The target is a DUF982 domain-containing protein from Alphaproteobacteria, and the sequence shown may be one domain of it.

Target: MKSKLWNSPIRIENPETGMVRTVKTVREAKTVLDRFWPDYHGSQHHLAEQVCDEALKGKSRPSEARRAFIAAAVEAHFHIH

Starting binder, a minibinder: HSEEEEEEEGEEGELEDLLEDLGSAIEIAYAYIQQIIKLAKEGSEKAKRLIRRYRKYAIKNLRRIIKILEELQ

In silico complex, binder last:
Amino acid sequence: MKSKLWNSPIRIENPETGMVRTVKTVREAKTVLDRFWPDYHGSQHHLAEQVCDEALKGKSRPSEARRAFIAAAVEAHFHIH
Amino acid sequence: HSEEEEEEEGEEGELEDLLEDLGSAIEIAYAYIQQIIKLAKEGSEKAKRLIRRYRKYAIKNLRRIIKILEELQ
């Protein structure tokens, strides 16, 4: 992955509202995980929060956070475009 | 024809974009397939509906992977 955050933005559709968000950075992903997630919080949601926090602290690569975020979004029934 | 095909495949900036798109499609397909496997073990009516939806999304991303790989040649 390049040194920039996410070169390929993730576009997710919220299953409850139908709203589409484009997520381009780990910080944006953390916000969506914290504020715009369905009430169900599965294991992939928990892992994504941890990996995003680590990436924001420089302890993991942004690409690892992206992968974890995708897994959490799929677990939460988001449609990824 | 043949010279144009080589030029289409040879540019570094376009190659980097294709490889990034390839990686993204792989990650998305993988996530949907993992969820299909989990849902298949549940057997519920909701799980069956989600499997049908996720199968479509996974196939869409697999087709993107194939298309990108063909363009690398």

Nothing was measured in the laboratory, and every structure and effect on binding described here is a model's prediction.

The first candidate carried E20→N in binder helix 1, where the glutamate had packed against and hydrogen-bonded to N7, in a target loop. Its association with the target was predicted to be favored over that of the starting design, and it became the running best. N20 still rested against N7 but lost the hydrogen bond, so the contacts did not explain the gain. A shorter, neutral side chain may have suited this uncharged neighbor.

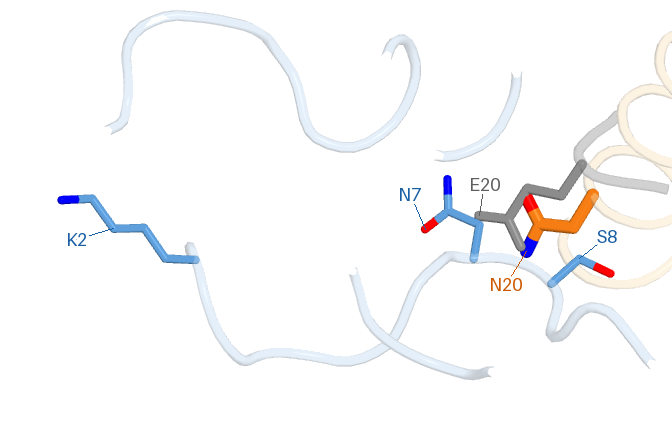
E20→N near target K2, N7 and S8, with the old side chain in gray, the new one in orange and target residues in blue. Dashes in these pictures mark polar contacts in a single prediction; a bond that most other predictions lack is treated as absent in the text.

In D21→Y/L50→I, the helix 1 aspartate had only grazed target S8, and the helix 2 leucine had packed against target H77. The predicted effect was much weaker binding, and the edits were dropped. The model could not place this binder with confidence. A bulky ring near S8 or a β-branched side chain beside H77 could have been responsible.

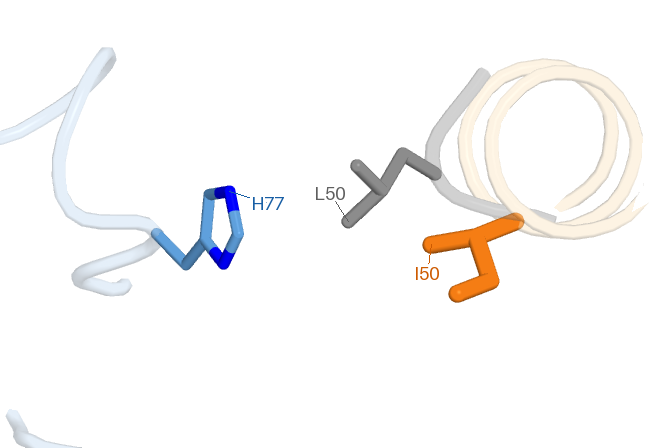
L50→I near target H77, with the variant laid onto the earlier design's pose.

L50→Y/Y57→M changed two helix 2 residues that had lain against target H77 and H79, respectively. As modelled on the target, the pair was a probable impairment and was not kept. Both new residues retained those partners, while binder R53 gained packing against H79 and binder Y54 a hydrogen bond to H77. These additions did not account for the decline, though methionine may have matched a histidine ring less well than tyrosine had.

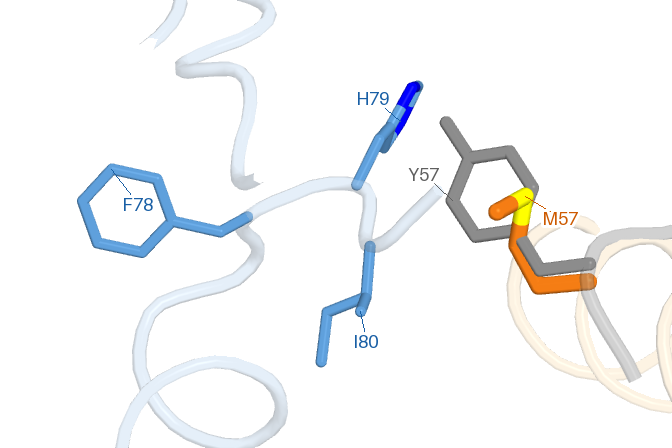
Y57→M near target F78, H79 and I80.

A31→H/R53→K replaced a helix 1 alanine that had packed on target V74 and a helix 2 arginine at the fringe of target P15 and H77. The predicted consequence was weakened binding, so the running best stood. The binder adopted a different pose, with H31 still on V74 and K53 brushing target E13 and H79. An imidazole may have been too large for the space alanine had occupied, although the edits were not tested apart.

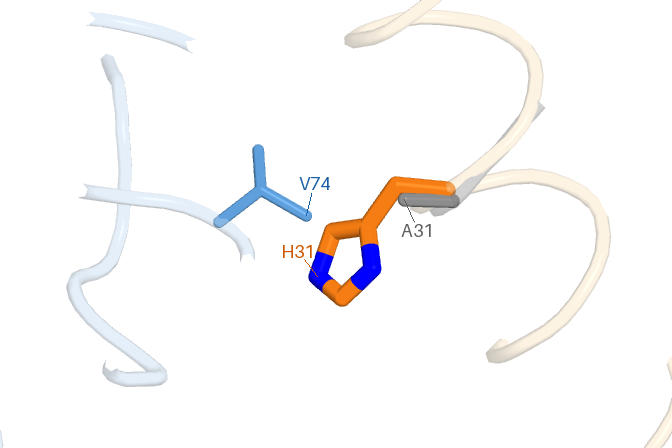
A31→H near target V74, with the old binder laid onto the new pose.

The next candidate, N20→Y/S24→D/L50→Q/Y57→K, altered residues that had packed on target N7, hydrogen-bonded to R66, and packed on H77 and H79, in that order. Its computed association was strongly disfavored relative to the running best, and it was discarded. No reliable pose emerged. Both helices had been disturbed at once, with polar side chains replacing the packing groups in helix 2, and no single edit could be blamed.

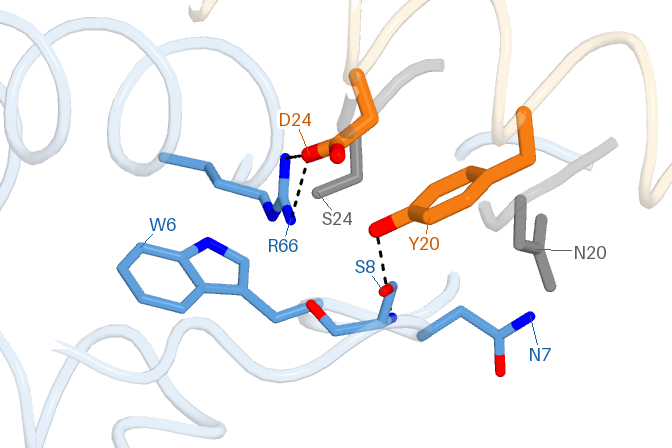
N20→Y/S24→D near target W6, N7, S8 and R66.

D17→R/Y57→W combined a helix 1 position that had no steady target contact with the tyrosine lying on target H79. The predicted effect was stronger binding, and this candidate became the running best. R17 made no lasting contact either, whereas W57 reached both F78 and H79 of the target. Binder Y54 gained packing on V74, and binder Y32 lost its packing on I80. The broader indole plausibly covered the target's aromatic loop better, but a contribution from the charge reversal at 17 was not excluded.

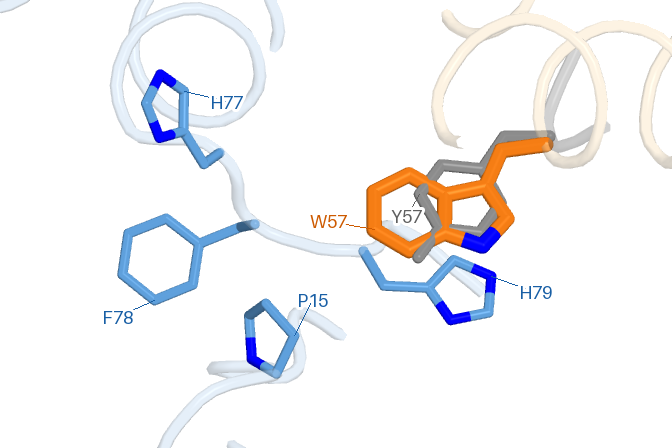
Y57→W near target P15, H77, F78 and H79.

E27→F/I28→A lay in the middle of helix 1, where the glutamate had formed salt bridges with target R66 and R67 and the isoleucine had packed on target I70 and I80. The pair was predicted to be a large impairment and was set aside. F27 lay against R67, I70 and A71, while A28 scarcely reached I70. Binder E16 gained a hydrogen bond to target N7, but N20 lost its packing there, and binder Q35 and Y54 lost theirs on V74. The new ring apparently could not make up for the loss of both charge pairing and a hydrophobic anchor.

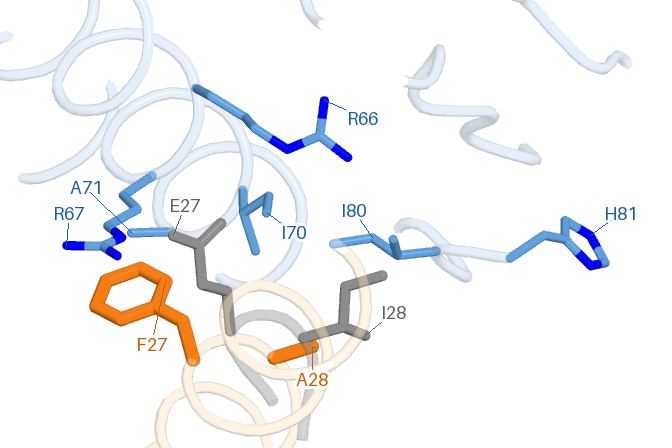
E27→F/I28→A near target R66, R67, I70, A71, I80 and H81.

In D21→Y/E27→K/Y32→K/K60→W, binder D21 had lain at the edge of target S8, E27 had paired with R66 and R67, and K60, in helix 2, had grazed H79 and H81. Binder Y32, in helix 1, had packed on V74 and hydrogen-bonded to the backbone of F78 and I80. The predicted consequence was greatly weakened binding, and none of the edits was retained. The pose was uncertain. A lysine facing the target arginines and the removal of the tyrosine's hydrogen bonds were both plausible causes.

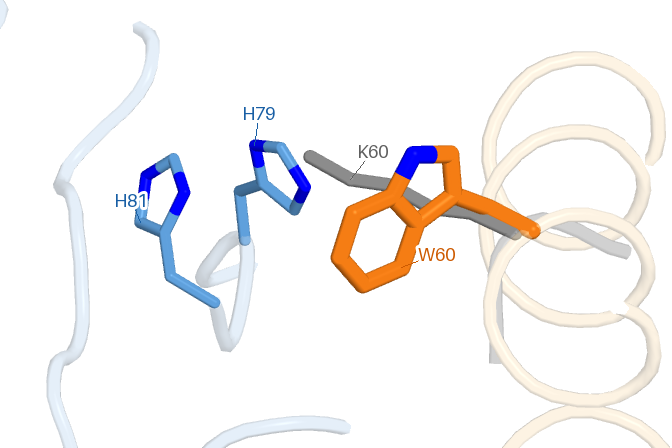
K60→W near target H79 and H81, with the variant laid onto the earlier design's pose.

L50→H/W57→D replaced the leucine on target H77 and the tryptophan on target F78 and H79. For this binder, association was predicted to be disfavored relative to the running best, which stayed in place. H50 still met H77, and binder Y54 gained a hydrogen bond to it, but D57 had no steady partner. Binder Y32 also lost its hydrogen bonds to the F78 and I80 backbone, suggesting that the large ring at 57 had helped to seat this loop.

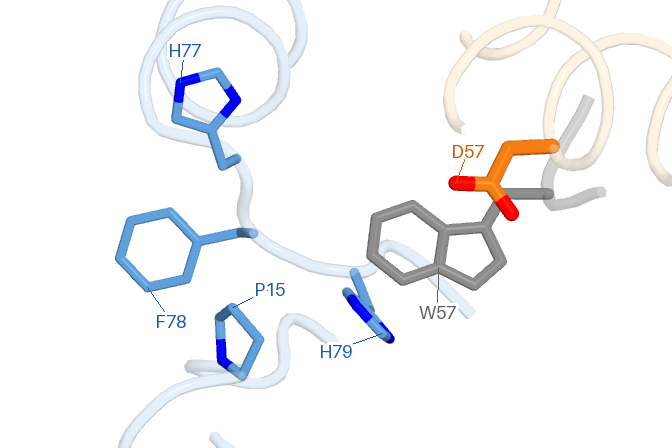
W57→D near target P15, H77, F78 and H79.

D21→S/E27→D removed the charge beside target S8 and shortened the acid that had bridged to target R66 and R67. The expected effect was stronger binding, and both edits entered the running best. S21 had no lasting target contact, and D27 kept the salt bridge to R67 but not that to R66. The contacts offered no clear explanation. A less flexible acid may have paired with R67 at lower entropic cost, or the benefit may have come from position 21.

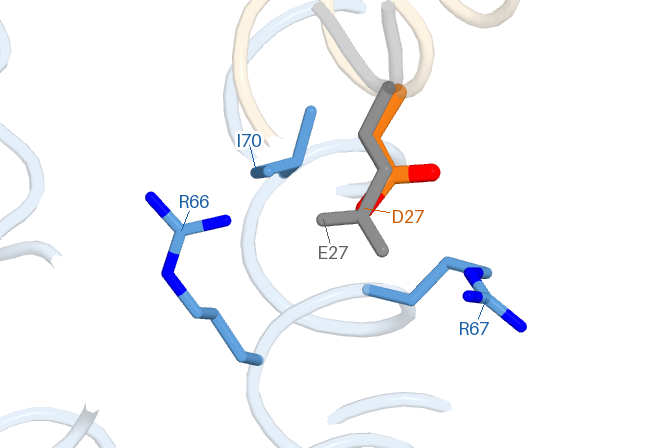
E27→D near target R66, R67 and I70.

The candidate D27→F/Q35→E/R53→F/R64→F changed the aspartate paired with target R67 and a helix 1 glutamine packed on V74 and E75. Of the helix 2 arginines, R53 had rested on target P15 and R64 had just reached H81. As modelled on the target, the set was a probable severe impairment and was rejected. The model found no dependable arrangement for the complex. Losing the acid opposite R67 while adding one beside target E75 could have spoiled the charge match at both sites.

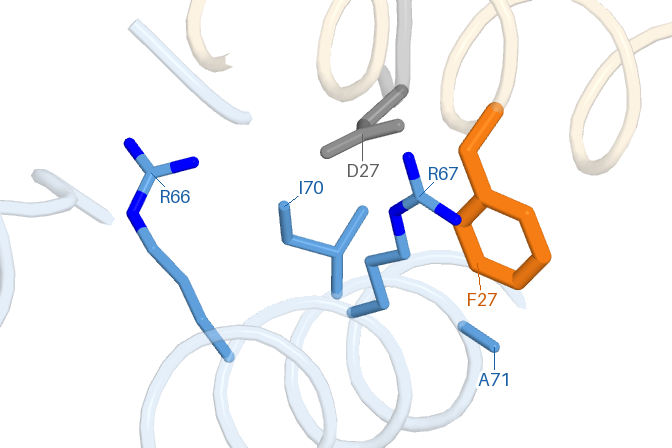
D27→F near target R66, R67, I70 and A71.

S24→E/Y32→I replaced the serine hydrogen-bonded to target R66 and the tyrosine that linked V74 with the backbone of F78 and I80. The modelled consequence was sharply weakened binding, and the running best was unchanged. No pose could be assigned with confidence. Isoleucine lacked the reach and hydroxyl for those backbone bonds, and glutamate, despite a charge complementary to R66, may have been too large for the serine's site.

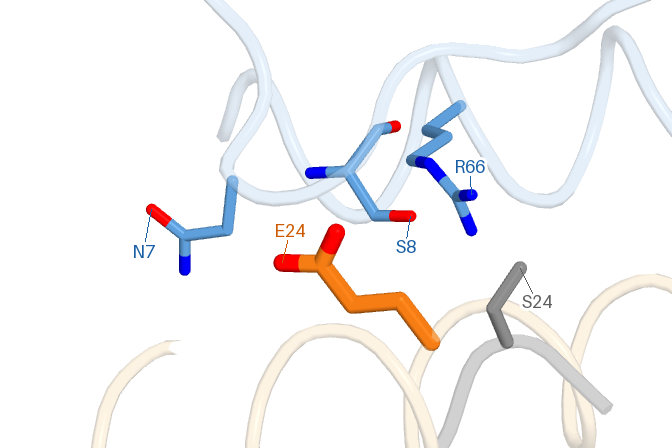
S24→E near target N7, S8 and R66, with the variant laid onto the earlier design's pose.

K60→E reversed the charge of a helix 2 residue that had only skimmed target H79 and H81. Association was predicted to be heavily disfavored relative to the running best, and the lysine was kept. This edit alone left the binder without a trustworthy pose, which such light contacts did not explain. Because H81 ended the target chain as modelled, a positive charge may have been useful near its terminal carboxylate.

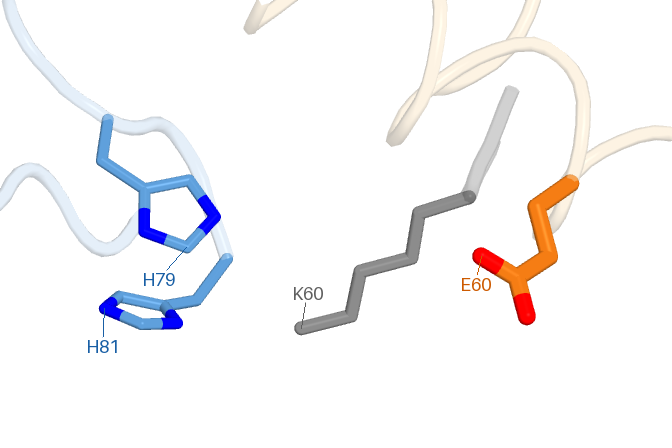
K60→E near target H79 and H81, with the variant laid onto the earlier design's pose.

In E9→G/G23→E/Y54→K/K56→R, only Y54, in helix 2, had engaged the target steadily, packing on V74 and H77 and hydrogen-bonding to the V74 backbone. The computed effect was stronger binding, and all four edits were carried forward. E23, in helix 1, formed a new salt bridge with target R67. K54 gave up the packing but kept the backbone bond and added a hydrogen bond to H77, while G9 and R56 had no steady partners. The new polar interactions were the likeliest source of the gain, though neither was isolated.

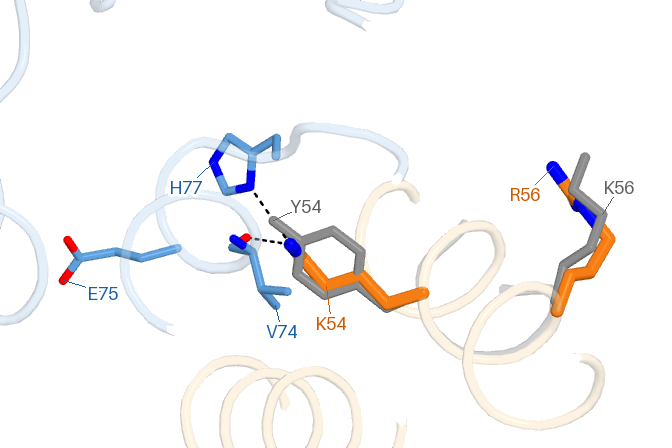
Y54→K/K56→R near target V74, E75 and H77.

D27→E/Q35→K/K38→L/R53→Q involved the aspartate packed and paired with target R67, the glutamine on V74 and E75, a helix 1 lysine grazing E75, and an arginine grazing P15 and H77. The combination was predicted to be a large impairment and was not adopted. Its placement on the target was unreliable, leaving the cause unclear. Glutamate at 27 had been compatible with earlier designs, which pointed to the other edits or to its new neighbor, binder E23.

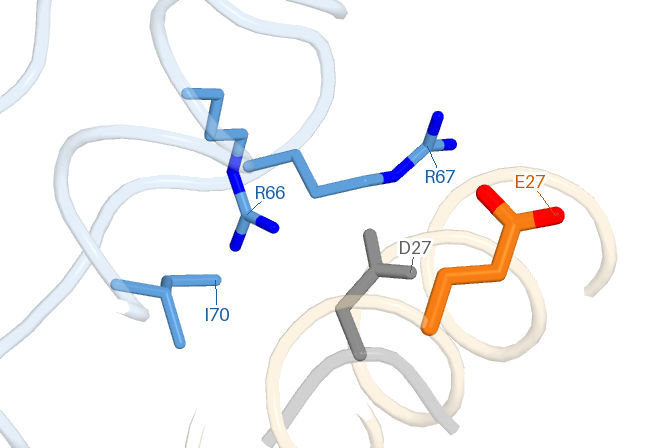
D27→E near target R66, R67 and I70, with the variant laid onto the earlier design's pose.

Q35→S/R55→K shortened the glutamine on target V74 and E75 and exchanged a helix 2 arginine that had no steady contact. The predicted consequence was preserved binding, and the running best was retained. S35 only brushed V74, K55 had no lasting partner, and binder K54 gained packing on target H77. The glutamine's packing therefore seemed dispensable, or was offset by that gain.

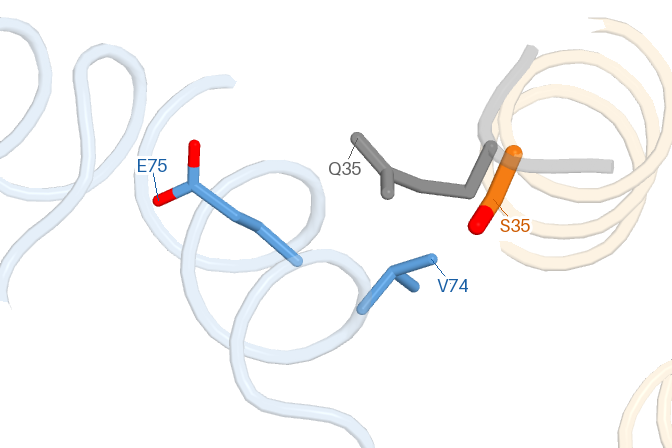
Q35→S near target V74 and E75.

D27→E/Y32→P lengthened the acid at target R67 and replaced the tyrosine bound to V74 and the F78 and I80 backbone. The computed association was far less favorable than that of the running best, and the candidate was dropped. It yielded no credible pose. Proline was the stronger suspect, since it could not make the tyrosine's hydrogen bonds and would tend to kink helix 1.

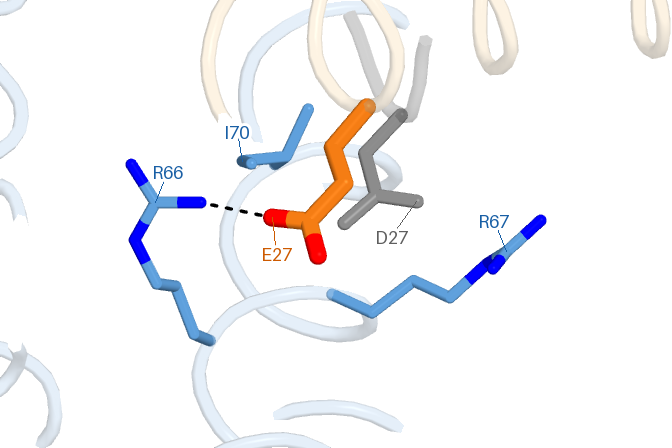
D27→E near target R66, R67 and I70.

N20→F/E23→R/D27→Q/Q35→M, all in helix 1, changed the asparagine on target N7, both acids paired with R67, and the glutamine on V74 and E75. The expected effect was much weaker binding, so the edits were discarded. F20 and M35 kept their predecessors' packing, but R23 had no steady contact and Q27 merely skirted target R66, R67 and I70. The loss of the salt bridges, with a positive charge now near R67, was the most plausible reason.

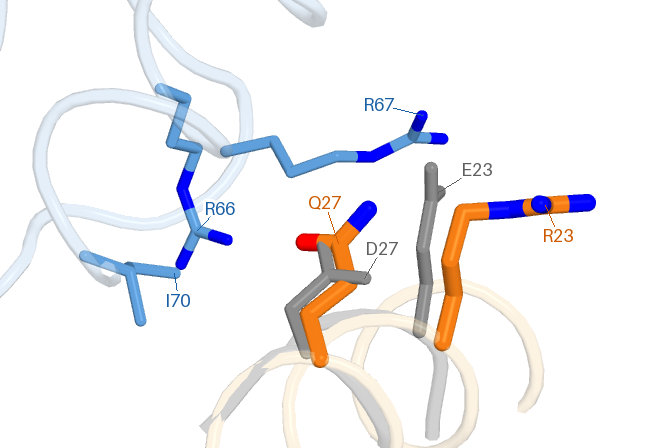
D27→Q/E23→R near target R66, R67 and I70.

K60→E/N61→Q altered the lysine at the margin of target H79 and an adjacent helix 2 asparagine with no steady contact. As modelled on the target, this was a probable major impairment, and it was not kept. The model again could not settle on a pose. K60→E had behaved the same way alone, so it was presumably the cause, and Q61 did not rescue it.

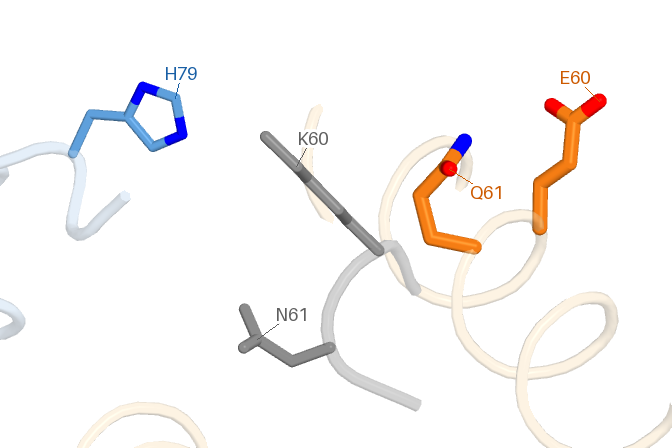
K60→E/N61→Q near target H79, with the variant laid onto the earlier design's pose.

The best design overall carried E9→G/D17→R/E20→N/D21→S/G23→E/E27→D/Y54→K/K56→R/Y57→W. It was predicted to bind far better than the starting design, with a confidently modelled interface.

Final binder: HSEEEEEEGGEEGELERLLNSLESAIDIAYAYIQQIIKLAKEGSEKAKRLIRRKRRWAIKNLRRIIKILEELQ

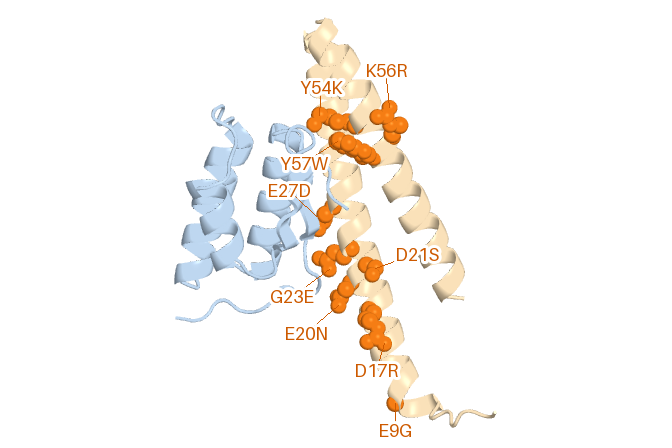
The whole final complex, with the target in pale blue, the binder in pale orange and side chains that differ from the start as orange spheres.

Against the target helix, the predictions favored acids at binder positions 23 and 27 to pair with R67, and a small hydrogen-bonding residue at 24 for R66. The best design met target I70, V74 and I80 with a branched hydrophobe at 28, an alanine at 31 and a tyrosine at 32, whose hydrogen bonds also held the F78 and I80 backbone. Along the target's histidine-rich end, the predictions favored leucine at 50 against H77, a long hydrogen-bond donor at 54 for H77 and the V74 backbone, a large aromatic at 57 over F78 and H79, and lysine at 60. A neutral amide at 20 suited target N7, and position 35 tolerated a smaller polar residue.

The clearest change to avoid was an acid at 60, the only harmful edit tested alone. On the evidence of combined edits, the predictions also disfavored removing the acids facing R67, shrinking 28, enlarging 24 or 31, replacing the tyrosine at 32, and giving up the aromatic ring at 57.